# Reading a nanobody interface, mutation by mutation

The starting design is a 120-residue nanobody that sits against a largely helical patch of its target, an antitoxin Xre/MbcA/ParS toxin-binding domain-containing protein from Pseudomonadaceae. Every structure and binding outcome here is computed rather than measured.

Target sequence: MYKQSFALLCPMYCPDLEAEFQMVRTVLEIELRKAATDLFAGDEQSADEWLNKPAKALNNRKPIDMTESDAELRLALDLVGRLQHGVFT

Starting nanobody: QVQLQESGGGLVQPGGSLRLSCTASESISFILTMGWYRQISGKERELVARIRVYSGSTDYSDSVKGRFTITRDNTKNTVYLQMNSLKRGDTAVYYCNAKGLDGDYAENIWGQGTQVTVSS

Structure prediction before any mutation:
């Protein structure tokens, strides 16, 4: 019983959980990179440079670091949307 | 320190041509648009021509379409406004404009202005 309880908890704290967190982070990073790349009309190098600069609107965090949850991604995506509107309209 | 360096302009007869130039300082990190606005005496500043730096797409006001051409030299952060078939109504102060990103906000930068006078 105790062995099965640890095995059950181990999958929650071990590779399957770590893999799930990595998968979510990867998907969110892809979405953010796509949005930033669109801001730069497909220039991925310039988008990467921007993603790696701290932004005051993100509490001095880099946009690329805002991919640990849907809430963080929404903040970063909202920033991209505001910049696109302020520049192109 | 000057962020936009303008040159060109002057006095020209109707039907004549002028070319304006504007160079952005390399201290501006991410320039996304560059262009020209003008202020006709007694009126508000209005868009003349704009180029999107990364796509190359251009926008012109209806009053200058077919007569003015905006181009960009990617290697020098420089835009040019070729103004052909100038009319007396084109007399104005022409301002270079750059819109860029300073981290988390769109920065809107203006030149000092260049007088263009079309008169016979």
């Amino acid at each position: 019983m105790y062995k099965q309880s640890f095995a059950l908890l181990c999958p929650m704290y071990c590779p399957d959980l770590e893999a799930e967190f990595q998968m979510v982070r990867t998907v969110l990073e892809i979405e953010l990179r796509k949005a930033a790349t669109d801001l730069f009309a497909g220039d991925e190098q310039s988008a990467d440079e921007w993603l790696n600069k701290p932004a005051k609107a993100l509490n001095n965090r880099k946009p690329i670091d805002m991919t640990e949850s849907d809430a963080e991604l929404r903040l970063a995506l909202d920033l991209v949307g505001r910049l696109q509107h302020g520049v192109f309209t | 320190q000057v962020q936009l360096q303008e040159s060109g302009g002057g006095l020209v007869q109707p039907g004549g041509s002028l070319r304006l130039s504007c160079t952005a300082s390399e201290s501006i990190s991410f320039i996304l648009t560059m262009g020209w606005y003008r202020q006709i005496s007694g009126k508000e500043r209005e868009l003349v021509a704009r180029i999107r730096v990364y796509s190359g797409s251009t926008d012109y006001s209806d009053s200058v379409k077919g007569r003015f051409t905006i181009t960009r030299d990617n290697t020098k952060n420089t835009v040019y406004l070729q103004m052909n078939s100038l009319k007396r109504g084109d007399t104005a102060v022409y301002y270079c404009n750059a819109k860029g990103l300073d981290g988390d906000y769109a920065e809107n930068i203006w030149g000092q202005g260049t007088q263009v006078t079309v008169s016979s």

Residues are numbered sequentially along each chain, with no antibody numbering scheme. In CDR1, Phe30 lies against the target's Phe40, Glu49, Trp50 and Lys53, while Leu32 meets its Leu39, Phe40, Val87 and Phe88. In CDR2, Arg52 rests on target Phe88 and Tyr54 hydrogen-bonds to target Ser46. CDR3 reaches from the target's Ala55–Ala57 loop to its helix bearing Leu83 and Val87.

Each candidate is made from the running best and compared with it. Mutations always refer to the nanobody.

## 1. What does asparagine do at position 52?

The CDR2 mutation p.Arg52Asn is predicted to improve binding. Arginine packs against target Phe88, whereas asparagine only grazes that ring and target Ala41. The contacts do not explain the gain, though removing a long, charged side chain from a nonpolar spot may help. Asn52 is carried forward.

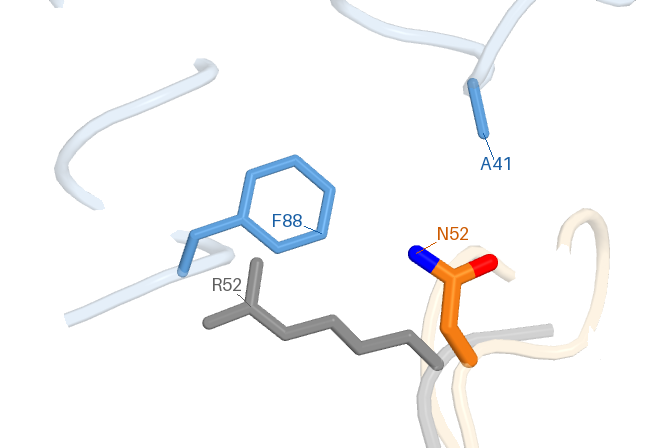
The p.Arg52Asn site beside target Ala41 and Phe88, with the old side chain gray, the new one orange and target residues blue. In every panel, a dashed line is a polar contact in that particular model; only those that persist from model to model count as bonds in the text.

## 2. How does histidine compare with Tyr54?

With p.Tyr54His, also in CDR2, predicted binding improves. Both rings lie against target Phe40 and Asp43, but the hydrogen bond moves from target Ser46 to Asp43, a plausible partner for an imidazole NH. Elsewhere, nanobody Ala106 gains target Val87, while Leu32 loses target Leu39 and Thr33 loosens from target Phe88. His54 joins the running best.

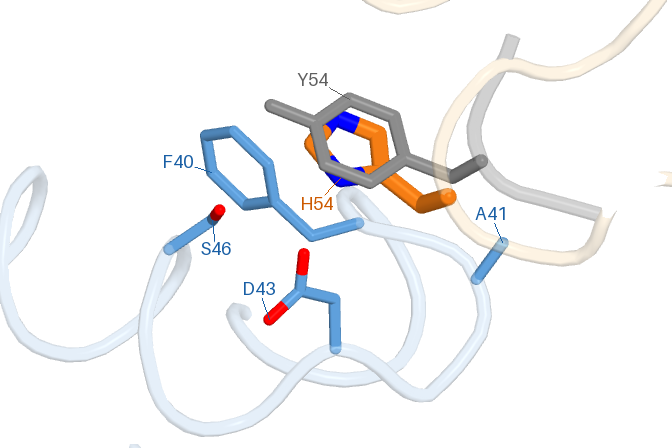
Position 54 in p.Tyr54His, with target Phe40, Ala41, Asp43 and Ser46.

## 3. What happens with valine at 54 and arginine at 104?

The pair p.His54Val + p.Asp104Arg is predicted to impair binding severely, and no reliable bound arrangement emerges. Valine cannot reproduce histidine's hydrogen bond to target Asp43. In CDR3, arginine reverses the charge of a residue that hydrogen-bonds to the backbone of target Lys56 and Ala57. Either change could be responsible.

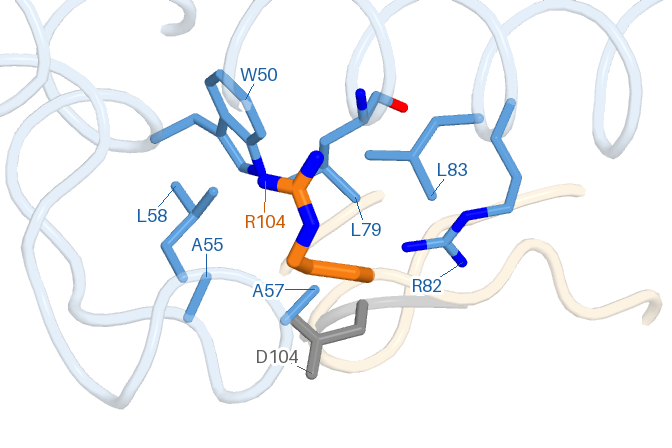
The p.Asp104Arg variant laid onto the earlier design's pose, near target Trp50, Ala55, Ala57, Leu79 and Arg82.

## 4. How do arginine at 30 and methionine at 33 fare?

In CDR1, p.Phe30Arg + p.Thr33Met is predicted to impair binding. Phenylalanine's broad packing gives way to a positive charge close to target Lys53, which probably repels it. Met33 merely brushes target Val87, as threonine did Phe88. Nanobody Ser29 gains a hydrogen bond to target Glu49, but Leu32 and Ala106 lose their packing on target Phe88 and Val87, respectively.

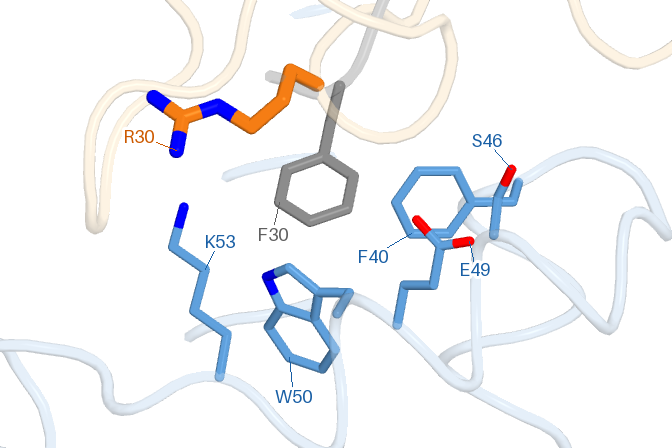
The p.Phe30Arg mutation among target Phe40, Ser46, Glu49, Trp50 and Lys53.

## 5. What does isoleucine do at position 106?

Predicted binding is impaired by p.Ala106Ile in CDR3. Isoleucine keeps alanine's contacts with target Gly86 and Val87 and adds Leu83, while nanobody Leu101 gains target Trp50. However, Leu32 comes off target Phe88 and Asp104 off target Ala55. The branched side chain may be shifting the nanobody enough to cost more than it adds.

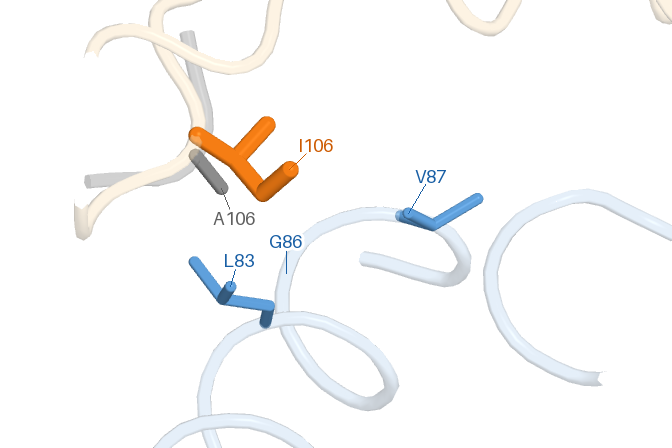
A view of p.Ala106Ile with target Leu83, Gly86 and Val87.

## 6. How does leucine compare with Phe30?

The single mutation p.Phe30Leu is predicted to impair binding greatly. Leucine still reaches target Phe40, Glu49 and Trp50 but not Lys53, and nearby nanobody Leu32 loses target Phe88. Hydrophobicity alone seems insufficient here: a broad, flat ring probably fits better among the target's aromatics and the lysine's carbon chain.

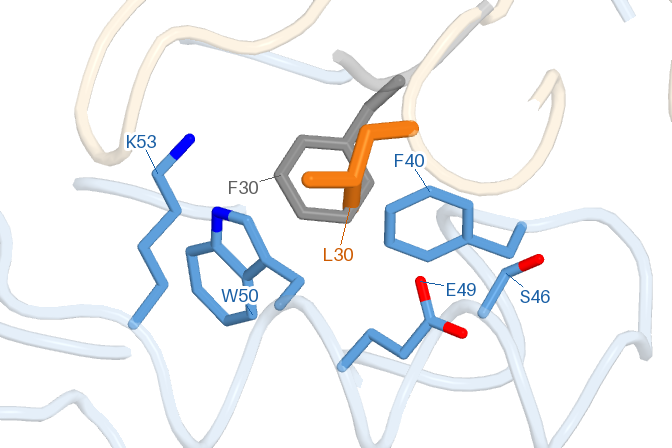
Position 30 in p.Phe30Leu, surrounded by target Phe40, Ser46, Glu49, Trp50 and Lys53.

## 7. What about phenylalanine at position 54?

Making p.His54Phe is predicted to impair binding sharply. The ring packs against target Phe40, Asp43 and Ser46 but cannot donate the hydrogen bond to Asp43. Nanobody Leu101 also loses target Phe40, and Ala106 loses target Val87. Since tyrosine and histidine each make a hydrogen bond here, this site appears to reward a ring with a polar group.

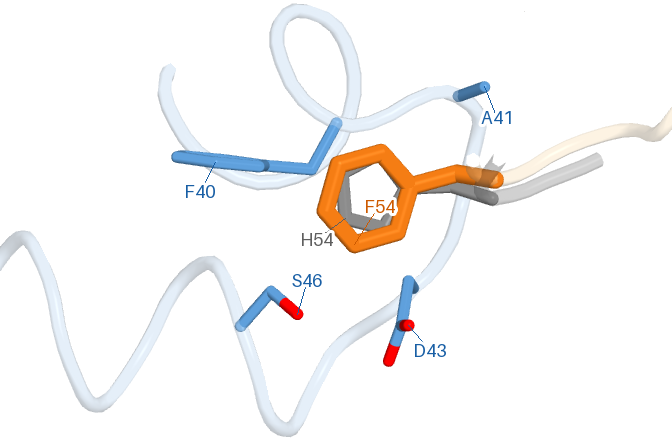
The p.His54Phe mutation next to target Phe40, Ala41, Asp43 and Ser46.

## 8. What follows from leucine at 52 and methionine at 101?

Together, p.Asn52Leu + p.Leu101Met are predicted to impair binding heavily, leaving the placement of the nanobody uncertain. Beforehand, Asn52 lies at the edge of the interface and CDR3's Leu101 rests on target Phe40 and Leu83. Without a dependable structure, contacts cannot say which mutation matters.

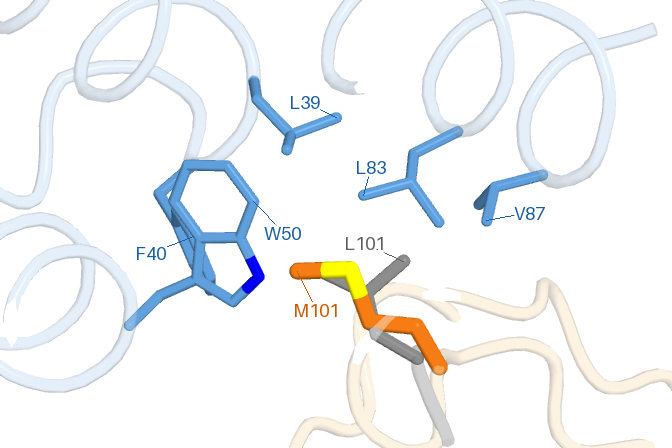
A close-up of p.Leu101Met with target Leu39, Phe40, Trp50, Leu83 and Val87.

## 9. How do glutamate at 99 and glycine at 106 affect CDR3?

The candidate p.Lys99Glu + p.Ala106Gly is predicted to impair binding. Position 99 stays in light contact, shifting from target Val87 to Gly86, while glycine gives up alanine's packing on both and only skims target Leu83. Target Phe88 gains contact with nanobody Arg50 and Asn52, including a hydrogen bond from Asn52 to its backbone, but loses Leu32. The missing methyl group, the charge reversal or both may be the cause.

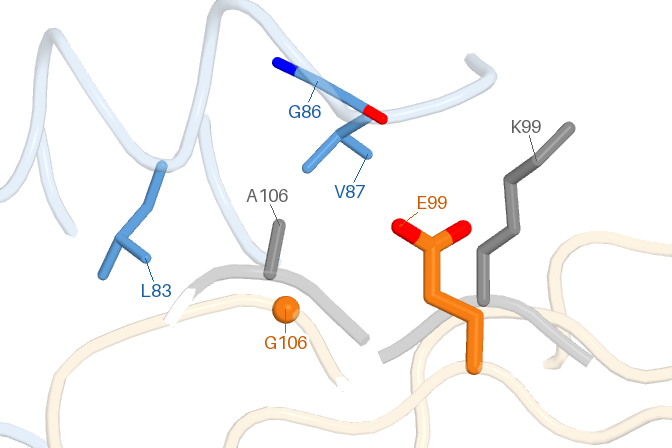
The p.Lys99Glu and p.Ala106Gly sites by target Leu83, Gly86 and Val87.

## 10. What does methionine do at position 103?

The CDR3 mutation p.Gly103Met is predicted to improve binding. Glycine makes only glancing contact with target Trp50 and Leu83, whereas methionine nestles against target Trp50, Lys53, Ala55 and Pro63. Its flexible, nonpolar chain seems to cover a surface previously left unused. Nanobody Leu101 also picks up target Leu39, although Asp104 packs less on target Ala57. Met103 is carried forward.

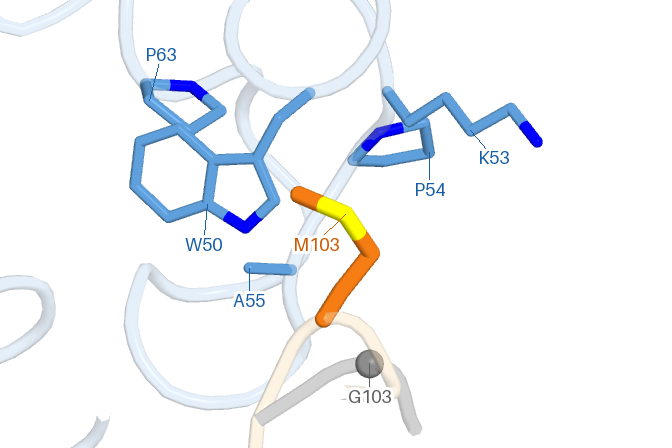
The p.Gly103Met mutation with target Trp50, Lys53, Pro54, Ala55 and Pro63.

## 11. What changes with isoleucine at 32 and glutamate at 104?

Combining p.Leu32Ile + p.Asp104Glu is predicted to improve binding. Both keep their predecessors' partners: Ile32 packs on target Phe40, Val87 and Phe88, and Glu104 lies against target Ala55 and Lys56, hydrogen-bonding to the Lys56 and Ala57 backbone.

The differences lie elsewhere. Lys76 in the nanobody framework forms a salt bridge with target Asp43, and Leu101 loses target Phe40. A subtle repositioning may explain the gain, but neither mutation can be credited alone. Both enter the running best.

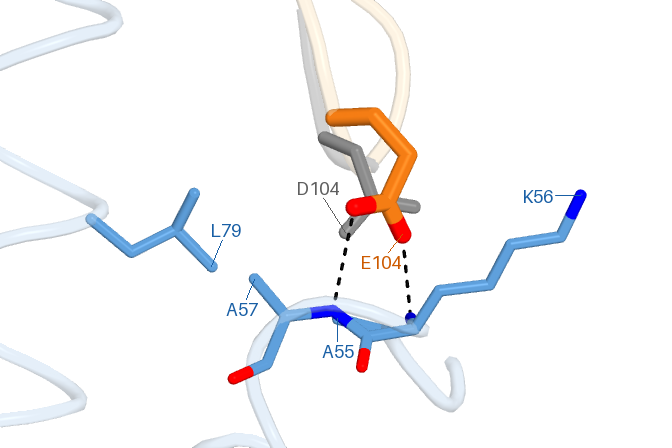
The p.Asp104Glu site alongside target Ala55, Lys56, Ala57 and Leu79.

## 12. How do valine at 99 and methionine at 101 fare?

For p.Lys99Val + p.Leu101Met, binding is predicted to be greatly impaired. Locally, little seems lost: valine packs on target Val87 as lysine does, and methionine adds target Phe40 to leucine's Leu39, Leu83 and Val87. Farther away, the salt bridge from nanobody Lys76 to target Asp43 disappears and Glu104 leaves target Ala55, which may outweigh the extra packing.

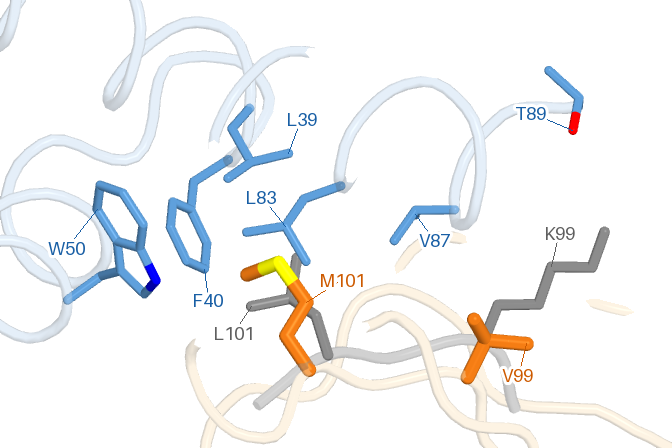
The p.Lys99Val and p.Leu101Met mutations, with target residues including Leu39, Phe40, Leu83 and Val87.

## 13. What does tyrosine do at position 32?

A large impairment of binding is predicted for p.Ile32Tyr. Of isoleucine's target partners, tyrosine keeps Val87 and loses Phe40 and Phe88, suggesting that its ring is too bulky to settle between them. Nanobody Lys99 gains a hydrogen bond to the target Thr89 backbone and Leu101 regains target Phe40, but Glu104 loses target Ala55.

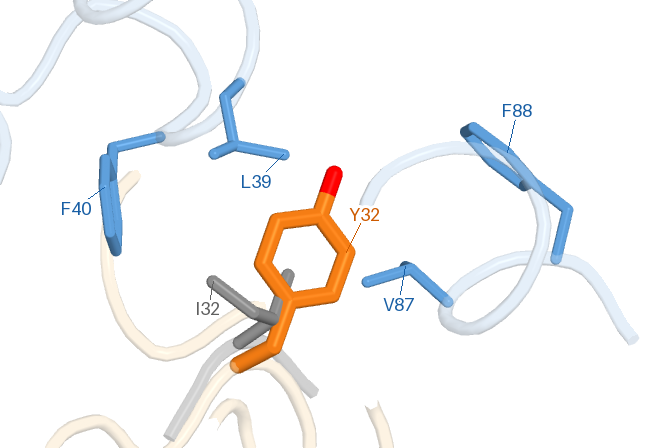
Position 32 in p.Ile32Tyr, with target Leu39, Phe40, Val87 and Phe88.

## 14. How does CDR2 respond to proline at 55?

The mutation p.Ser55Pro is predicted to impair binding severely. Serine only brushes target Ala41, and proline makes no lasting contact. Next door, nanobody His54 trades target Phe40 for Gly42 and loses its hydrogen bond to target Asp43; the Lys76 salt bridge goes too. Proline's constrained backbone probably reshapes the loop that positions the histidine.

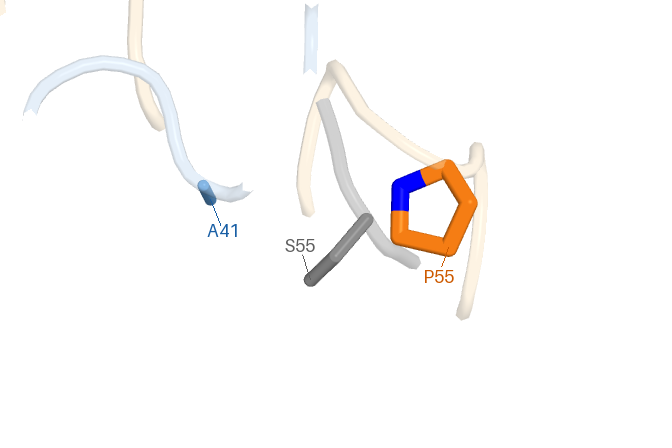
A view of p.Ser55Pro beside target Ala41.

## 15. What happens with asparagine at 102 and tyrosine at 104?

Predicted binding is strongly impaired by p.Asp102Asn + p.Glu104Tyr, which removes two negative charges from CDR3. Position 102 is marginal before and after. Tyr104 rests on target Lys56 and Ala57 without glutamate's hydrogen bonds to their backbone, while nanobody Met103 loses target Lys53 and Pro63. Losing that polar anchor is a plausible cause, although the pair does not isolate it.

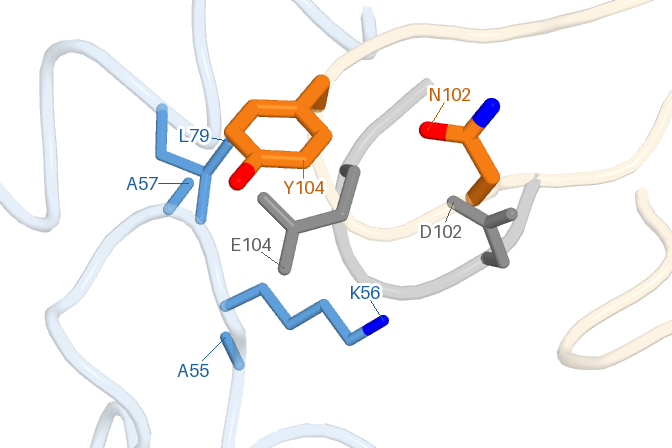
The p.Asp102Asn and p.Glu104Tyr sites, with target Ala55, Lys56, Ala57 and Leu79.

## 16. How does isoleucine compare with Leu101?

With p.Leu101Ile, predicted binding is essentially unchanged. Isoleucine keeps target Leu39 and Leu83 and exchanges Val87 for Phe40. Nanobody Met103 gains target Pro54, while Ala106 loses target Val87. These nonpolar trades appear to cancel out, and the running best keeps leucine.

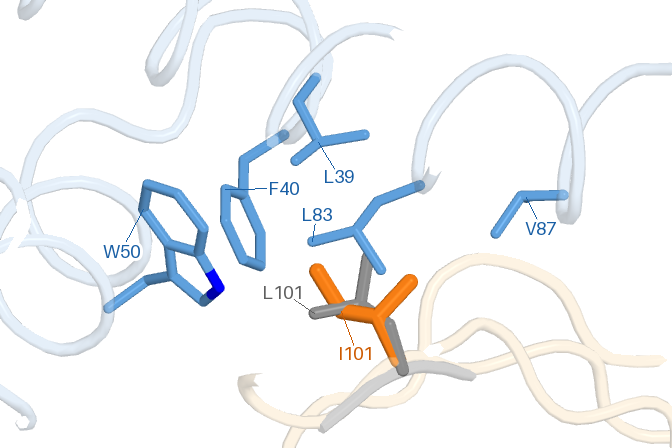
The p.Leu101Ile mutation among target Leu39, Phe40, Trp50, Leu83 and Val87.

## 17. What do valine at 100 and tyrosine at 101 do?

The pair p.Gly100Val + p.Leu101Tyr is predicted to impair binding greatly. Valine loses glycine's light touch on target Val87, and tyrosine keeps target Leu39 and Leu83 but also loses Val87. Nanobody Ile32 comes away from target Val87 and Phe88, and Glu104 from target Ala55. Added bulk or lost backbone freedom may be prying the surfaces apart.

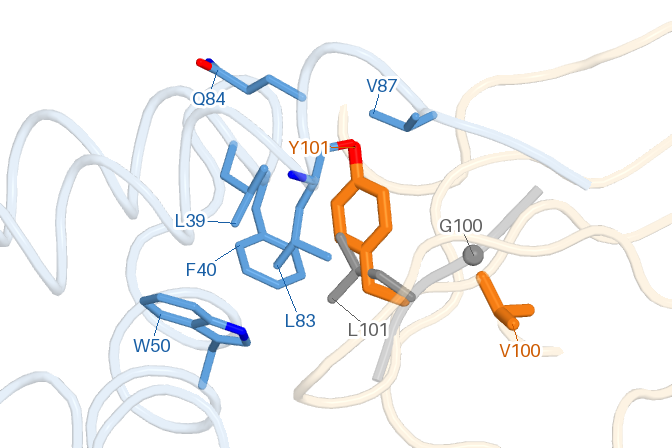
The p.Gly100Val and p.Leu101Tyr mutations, with target residues including Leu39, Leu83, Gln84 and Val87.

## What does this target want from a binder?

The overall best is candidate 11, carrying p.Leu32Ile + p.Arg52Asn + p.Tyr54His + p.Gly103Met + p.Asp104Glu. It is predicted to bind far better than the starting design, with a confidently modelled interface.

Final nanobody: QVQLQESGGGLVQPGGSLRLSCTASESISFIITMGWYRQISGKERELVARINVHSGSTDYSDSVKGRFTITRDNTKNTVYLQMNSLKRGDTAVYYCNAKGLDMEYAENIWGQGTQVTVSS

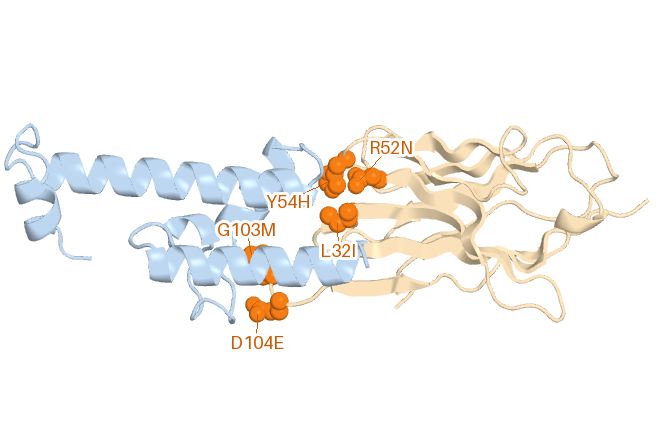
The whole final complex, with the target pale blue, the nanobody pale orange and side chains that differ from the start as orange spheres.

The predictions favor a closely fitted nonpolar core. That means phenylalanine at nanobody position 30 against target Phe40 and Trp50, a compact aliphatic residue at 32 between target Phe40, Val87 and Phe88, and leucine or isoleucine at 101 against target Leu39 and Leu83. Methionine at 103 extends the core toward target Pro63, while Ala106 and Lys99 cover target Val87.

Around that core, they favor polar anchors: nanobody His54 and Lys76 engaging target Asp43, and an acidic residue at 104 hydrogen-bonding to the target's Lys56–Ala57 backbone. At 52, asparagine is preferred to arginine.

They disfavor leucine at 30, tyrosine at 32, a ring without a hydrogen-bond donor at 54, proline at 55 and isoleucine at 106. Positive charge at 30, loss of the acid at 104 and changes to Lys99 or Gly100 also look risky, though these appear only in pairs. Above all, extra local packing tends to be favored only when the rest of the interface stays seated.